Designing a minibinder against a Planctomycetota phosphatidylinositol kinase

The target was phosphatidylinositol kinase from a Planctomycetota bacterium, possibly a single domain of it.

Target sequence: MRRGRVLRRDREAGILEETTMGFRFTYTDDYLRDPTMPAISLTLPKRPGPYLATKLFPCFIALLAEGALAEIQCRTLRLDERDYFGRVLATCGGDVIGSLRVEALP

Starting binder sequence: SEELKRQIIEVERKIRRLKRKERYFAARAAASKLAARIARILRRKIEALDSRLFDLQVAYANQ

The predicted pose of the binder on its target:
Amino acid sequence: MRRGRVLRRDREAGILEETTMGFRFTYTDDYLRDPTMPAISLTLPKRPGPYLATKLFPCFIALLAEGALAEIQCRTLRLDERDYFGRVLATCGGDVIGSLRVEALP
Amino acid sequence: SEELKRQIIEVERKIRRLKRKERYFAARAAASKLAARIARILRRKIEALDSRLFDLQVAYANQ
């Protein structure tokens, strides 16, 4: 099952995982204990234990390129445009600008 | 508060709009010095908005 490390301002916030029923996001204990760091999304407040969903959480979908750039990225990287999680793992881990990064994990 | 939540949503929306513009110019930066400059300006604006977003998110968590 595919996994990614989620970072906010280069701090590890949690692990995002594909499951047989969909997706799982879990904050790390260190991130939960750090009062200087906010929740990664209004819909994912900081709490222990996993968030479960049948579809990829919208805050990660929002990281993806759209339109012609998405087409170029998917052609160049040989990605299925409809595989949003695969696109997140392939394109959202590097020096991206904005609130969140997702680094692919083995 | 509902006002902080509204401000967070608004700033997130602005960041998404600017990111679309930045991606457009960044894709053309290798062939155009003007496009490269515009992309850099947009990146700075996005970073400033992200700093504001971070502060709003922390304020929202502390209410």
């Amino acid at each position: 099952m595919r996994r990614g490390r989620v970072l906010r301002r280069d701090r590890e916030a949690g692990i995002l995982e594909e499951t047989t029923m969909g997706f799982r996001f879990t904050y790390t204990d260190d991130y939960l204990r750090d009062p200087t760091m906010p929740a990664i999304s209004l819909t994912l407040p900081k709490r222990p234990g996993p968030y479960l969903a049948t579809k990829l959480f919208p805050c990660f979908i929002a990281l993806l390129a759209e339109g012609a750039l998405a087409e170029i990225q998917c052609r160049t990287l040989r990605l299925d445009e409809r595989d949003y999680f695969g696109r997140v793992l392939a394109t959202c881990g590097g020096d991206v600008i904005g609130s969140l990064r997702v680094e692919a994990l083995p | 508060s509902e006002e902080l939540k509204r401000q967070i949503i608004e700033v997130e929306r602005k960041i998404r709009r600017l990111k679309r513009k930045e991606r457009y110019f960044a894709a053309r930066a290798a062939a155009s010095k003007l496009a490269a400059r515009i992309a850099r300006i947009l990146r700075r604006k996005i970073e400033a908005l992200d700093s504001r977003l971070f502060d709003l998110q922390v304020a929202y968590a502390n209410q």

All structures and binding effects here are computed estimates that experiments would have to confirm.

The first mutant, Leu53→Tyr in the binder's second helix, was predicted to impair binding severely relative to the template, the best design so far. Both side chains only grazed the target's Arg8 and Ser99, but the binder's Asp50 lost its salt bridge to Arg8. The larger ring may have disturbed that pairing while adding nothing itself.

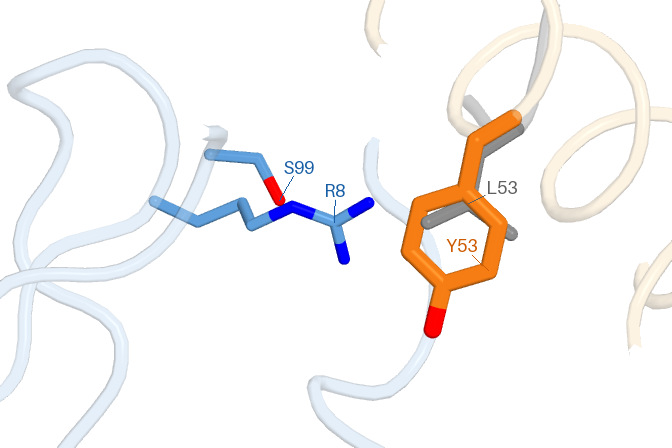
Leu53→Tyr near target Arg8 and Ser99, with the old side chain in gray, the new one in orange and target residues in blue. Each close-up shows one of several predicted models, with close polar atoms joined by dashes; the discussion ignores those that don't recur across predictions.

With Arg23→Val + Ser51→Gln, predicted binding was essentially unchanged. Arg23, in the first helix, had hydrogen-bonded to the backbone of target Leu63 and lain against Ala65 and Leu69; valine reached only Leu69. Gln51 kept serine's hydrogen bond to target Arg9. Arginine's extra contacts seemed dispensable, unless glutamine made up for them.

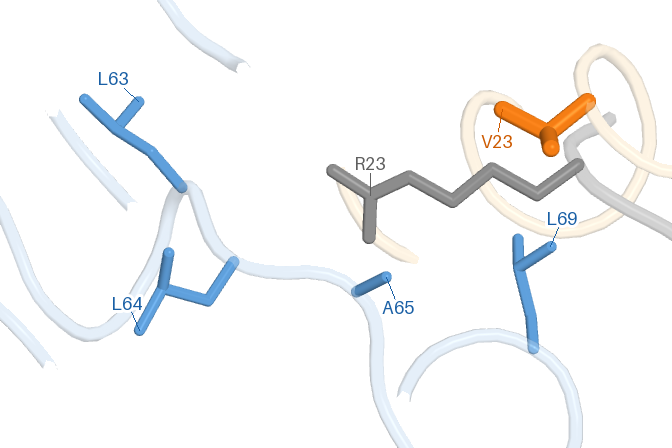
Arg23→Val with target Leu63, Leu64, Ala65 and Leu69.

Ile46→Lys + Phe54→Leu sent computed binding sharply down, and the binder could not be placed reliably. In the template's second helix, Ile46 rested on target Ile97, and Phe54 covered Arg9, Met37 and Pro38. Either a charge beside the greasy Ile97 or the loss of the broad ring could have been responsible.

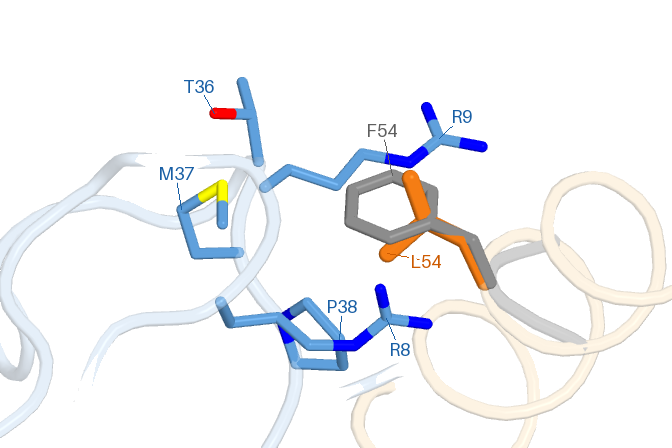
Phe54→Leu, laid onto the template's pose, with target Arg8, Arg9, Thr36, Met37 and Pro38.

Ile8→Trp + Val58→Phe was predicted to be deleterious. Tryptophan kept the first helix's contact with target Leu42 and added Ser41, while phenylalanine, in the second helix, traded valine's contact with Pro38 for Thr36. Leaving Pro38 may have been costly, though the two enlargements cannot be judged separately.

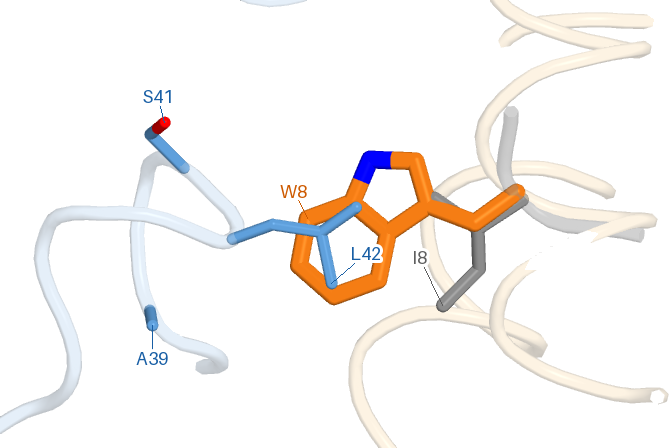
Ile8→Trp with target Ala39, Ser41 and Leu42.

For Glu22→Val + Gln57→Trp, predicted binding was greatly reduced, and no dependable model of the complex emerged. Glu22, in the first helix, had leaned on target Ile97. Gln57, in the second, had hydrogen-bonded to Arg8 and touched Pro38. Tryptophan is much bulkier and lacks glutamine's acceptor oxygen, which offers one possible explanation.

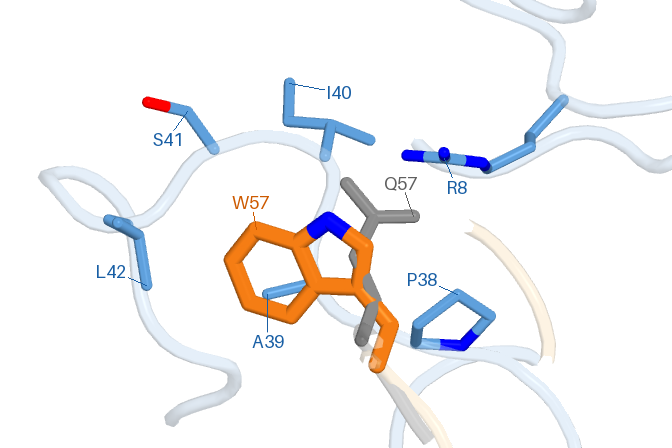
Gln57→Trp with target Arg8 and the stretch from Pro38 to Leu42.

Ile8→Leu + Glu22→Leu also lowered computed binding steeply and left the binder's position uncertain. The original residues had met target Leu42 and Ile97, respectively. Leucine would seem a natural partner for either, so those contacts do not explain the result.

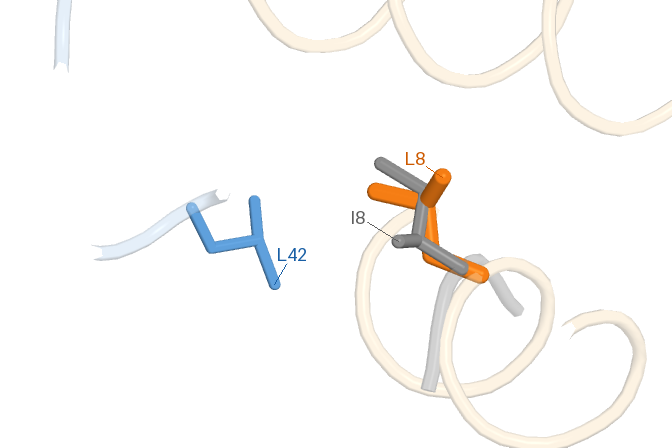
Ile8→Leu beside target Leu42.

Lys19→Phe + Gln57→Asp was predicted to be strongly deleterious, again without a trustworthy binding arrangement. Phenylalanine could not reproduce the hydrogen bond from Lys19, in the first helix, to the backbone of target Ile97. Aspartate suited target Arg8 in charge but, being shorter than glutamine, may not have reached it.

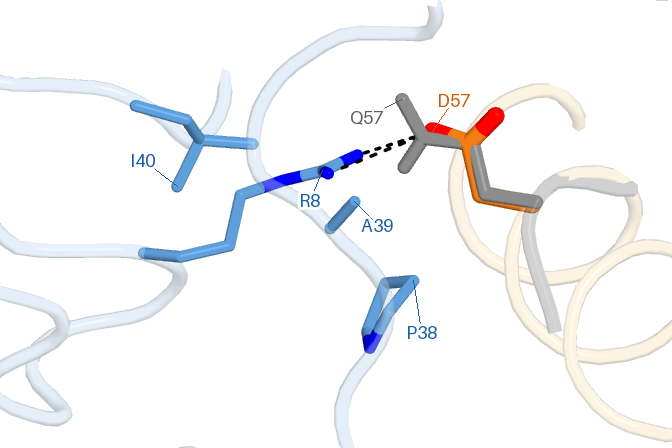
Gln57→Asp with target Arg8, Pro38, Ala39 and Ile40.

Under Leu53→Ala + Phe54→Tyr, computed binding went far down, and the docking was ambiguous. Leu53 had hardly met the target, whereas Phe54 had spanned target Arg9, Met37 and Pro38. Alanine might have weakened the binder's own packing, or the added hydroxyl might have fitted poorly.

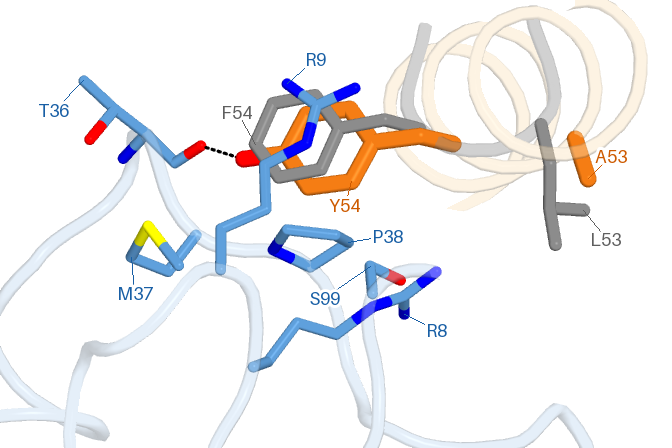
Phe54→Tyr and Leu53→Ala with target Arg8, Arg9, Thr36, Met37, Pro38 and Ser99.

Lys5→Tyr, near the start of the first helix, reduced predicted binding. Tyrosine lay against target Leu42 just as lysine had, and the binder's Asp50 even gained a hydrogen bond to the backbone of Ser99. Nothing in these contacts accounts for the decline.

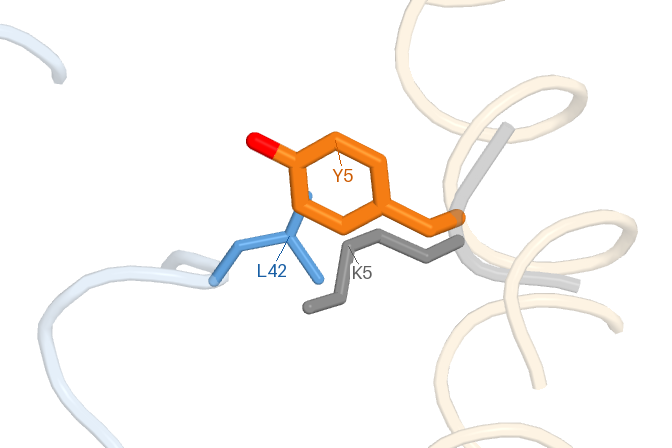
Lys5→Tyr beside target Leu42.

Arg16→His + Arg23→Trp was predicted to improve binding, and this mutant became the template. Position 16, in the first helix, stayed marginal, brushing target Glu66 instead of Ala62. Trp23 gave up arginine's hydrogen bond to Leu63 but spread across Leu64, Ala65, Glu66 and Leu69, and the binder's Ala27 settled against Ala68 and Leu69. A broad ring on this largely nonpolar patch is the likelier source of the gain, although it was not tested alone.

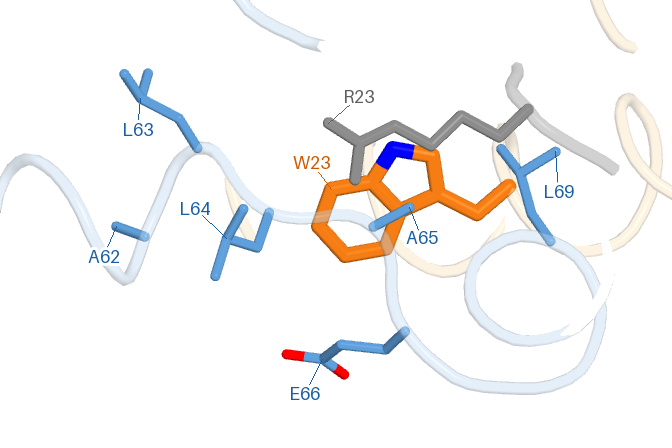
Arg23→Trp with target Ala62 through Glu66, and Leu69.

Phe54→Tyr, made by itself on this template, greatly reduced predicted binding. The ring still met target Arg8, Arg9 and Pro38 but lost Met37, and the binder's Asp50 lost its salt bridge to Arg8. In this setting, accommodating the hydroxyl apparently shifted the local packing.

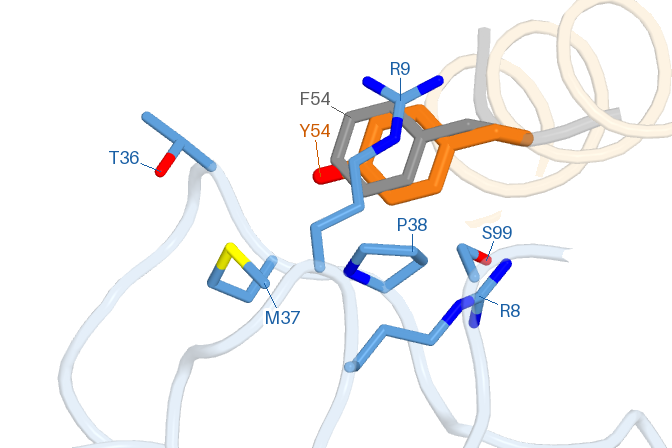
Phe54→Tyr with target Arg8, Arg9, Thr36, Met37, Pro38 and Ser99.

After Ala27→Gly, computed binding went down. Alanine's methyl group had sat against target Ala68 and Leu69, and glycine made no lasting contact. Even this small piece of nonpolar surface seemed to matter, though glycine's tendency to loosen a helix may also have contributed.

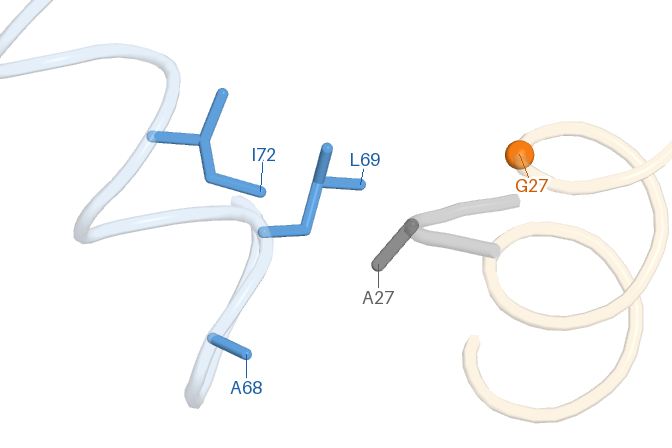
Ala27→Gly with target Ala68, Leu69 and Ile72.

Ala61→Asp, near the end of the second helix, was predicted to be beneficial and was carried forward. Alanine had made no persistent contact, but aspartate hydrogen-bonded to the backbone of target Ala39. A carboxylate is a good acceptor for an exposed backbone NH, so it probably turned an idle position into an anchor.

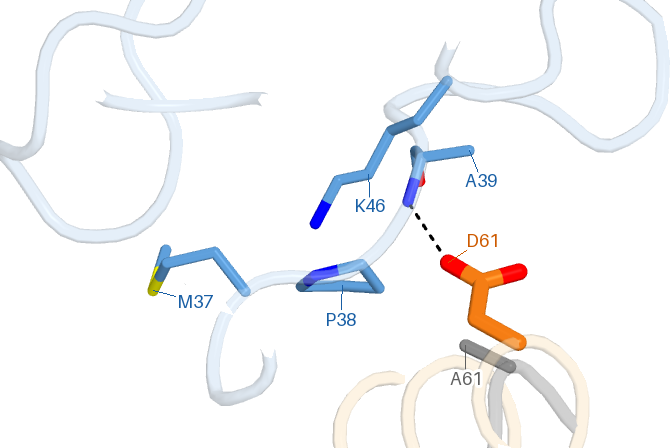
Ala61→Asp with target Met37, Pro38, Ala39 and Lys46.

Phe54→Asn was predicted to impair binding heavily. Asparagine stayed against target Arg8, Arg9 and Pro38 and added a hydrogen bond to Arg8, while the binder's Asp50 gained a salt bridge to Arg9. Contact with Met37 disappeared, however, and the new polar interactions apparently could not replace the ring's coverage.

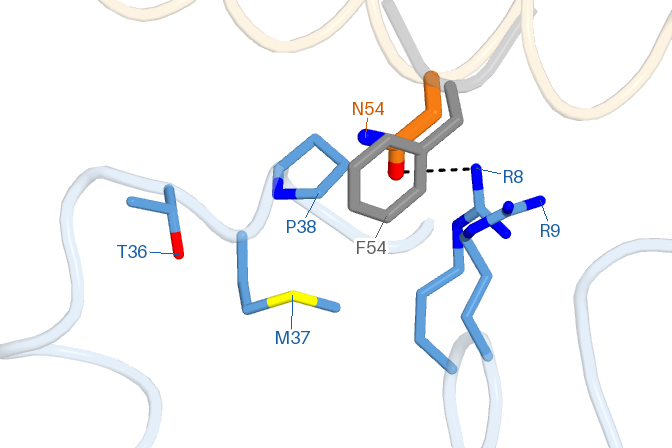
Phe54→Asn with target Arg8, Arg9, Thr36, Met37 and Pro38.

Ser51→Asp, in the second helix, was predicted to be neutral, so the template kept serine. Serine had only skimmed target Arg9 in this template, and aspartate formed a salt bridge with it. Meanwhile the binder's Asp50 lost its hydrogen bond to the backbone of Ser99, so gain and loss may have cancelled.

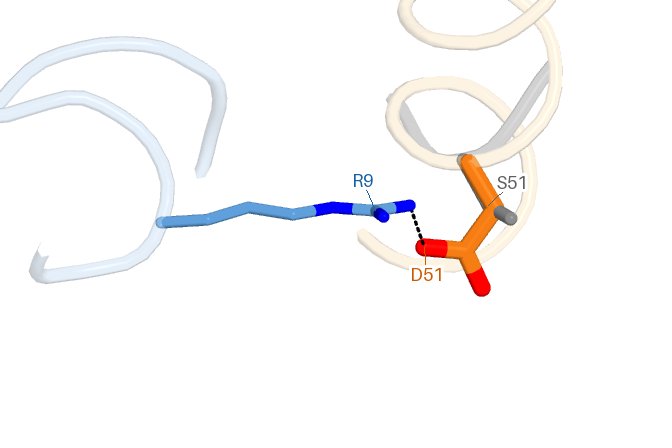
Ser51→Asp beside target Arg9.

With His16→Arg + Trp23→Val, predicted binding was reduced. Position 16 lost only a glancing contact with target Glu66, whereas valine gave up Leu64, Ala65 and Glu66 and retained just Leu69. This supported the reading that tryptophan's breadth mattered, though the two positions had again changed together.

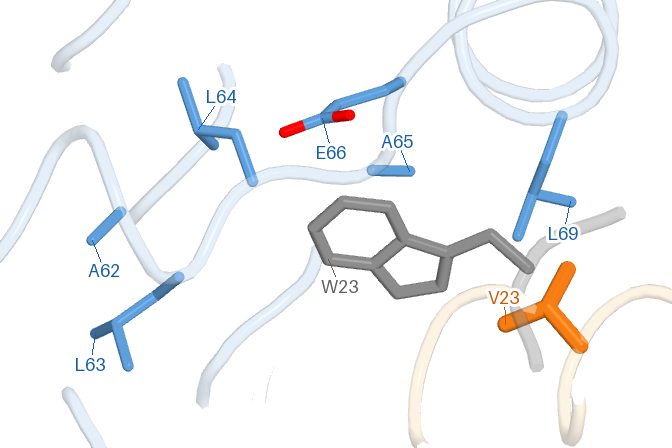
Trp23→Val with target Ala62 through Glu66, and Leu69.

Glu22→Ser raised computed binding and gave a new template. Serine scarcely reached target Ile97, on which glutamate had rested. In the second helix, however, the binder's Arg43 and Glu47 gained hydrogen bonds to the backbones of target Val96 and Gly98, respectively. The smaller, uncharged side chain may have let this target loop nestle closer.

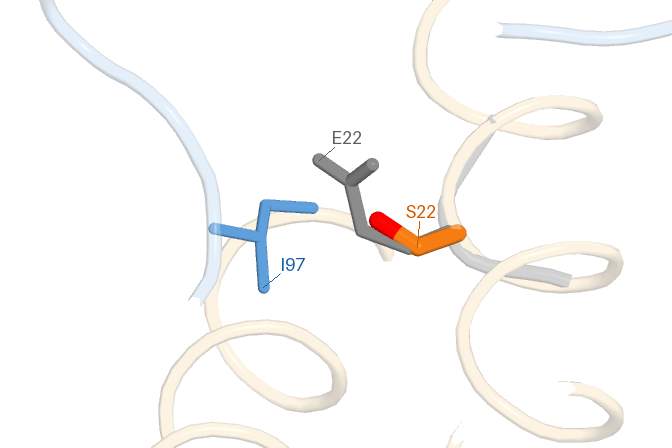
Glu22→Ser beside target Ile97.

Phe54→Tyr, tried again on this template, left predicted binding about the same and was not kept. This time the ring held on to target Arg8, Arg9, Met37 and Pro38, and tyrosine added a hydrogen bond to the backbone of Thr36. The same mutation had been very costly earlier, so its effect evidently depended on the surrounding design, perhaps through whether the ring stayed on Met37.

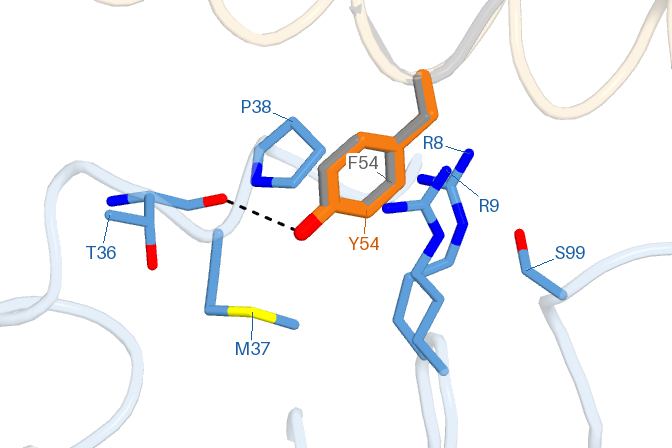
Phe54→Tyr with target Arg8, Arg9, Thr36, Met37, Pro38 and Ser99.

The best design carried Arg16→His + Glu22→Ser + Arg23→Trp + Ala61→Asp. Its predicted binding was far better than that of the starting binder, and its interface was modelled with confidence.

Final binder sequence: SEELKRQIIEVERKIHRLKRKSWYFAARAAASKLAARIARILRRKIEALDSRLFDLQVAYDNQ

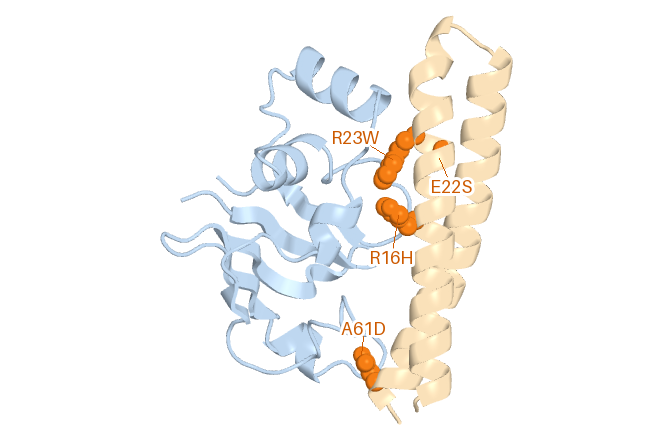
The whole final complex, with the target in pale blue, the binder in pale orange and the side chains that differ from the start as orange spheres.

Taken together, the predictions favored broad rings at two binder positions. Tryptophan at 23 covered the target's Leu64, Ala65, Glu66 and Leu69, supported by alanine at 27 against Ala68 and Leu69. Phenylalanine at 54 covered the target's Arg8, Arg9, Met37 and Pro38; tyrosine there was at best neutral, and asparagine was strongly disfavored.

Along the target's loop from Asp95 to Ser99, the predictions favored a small serine at binder position 22. In the final model, the binder's Lys19, Arg43 and Ile46 surrounded Ile97, while Arg43, Glu47 and Asp50 hydrogen-bonded to the loop's backbone. Salt bridges joined binder Arg43 to target Asp95 and binder Arg20 to target Glu66. Near the target's Pro38, the predictions favored an acceptor, aspartate, at 61 for the Ala39 backbone, with binder Gln57 bonding to Arg8 and Val58 resting on Pro38. The binder's Ile8, Ile9 and Tyr60 supplied nonpolar cover for target Leu42. Many of these supporting residues were never varied alone, so their individual importance is uncertain.

The predictions argued against tyrosine at binder positions 5 and 53 and glycine at 27. Less certainly, since the evidence came from paired mutations, they argued against bulkier side chains at 8, 22 and 58 and against replacing Lys19, Ile46 or Gln57. An added hydrogen bond or salt bridge brought no predicted gain when an existing contact was lost along with it.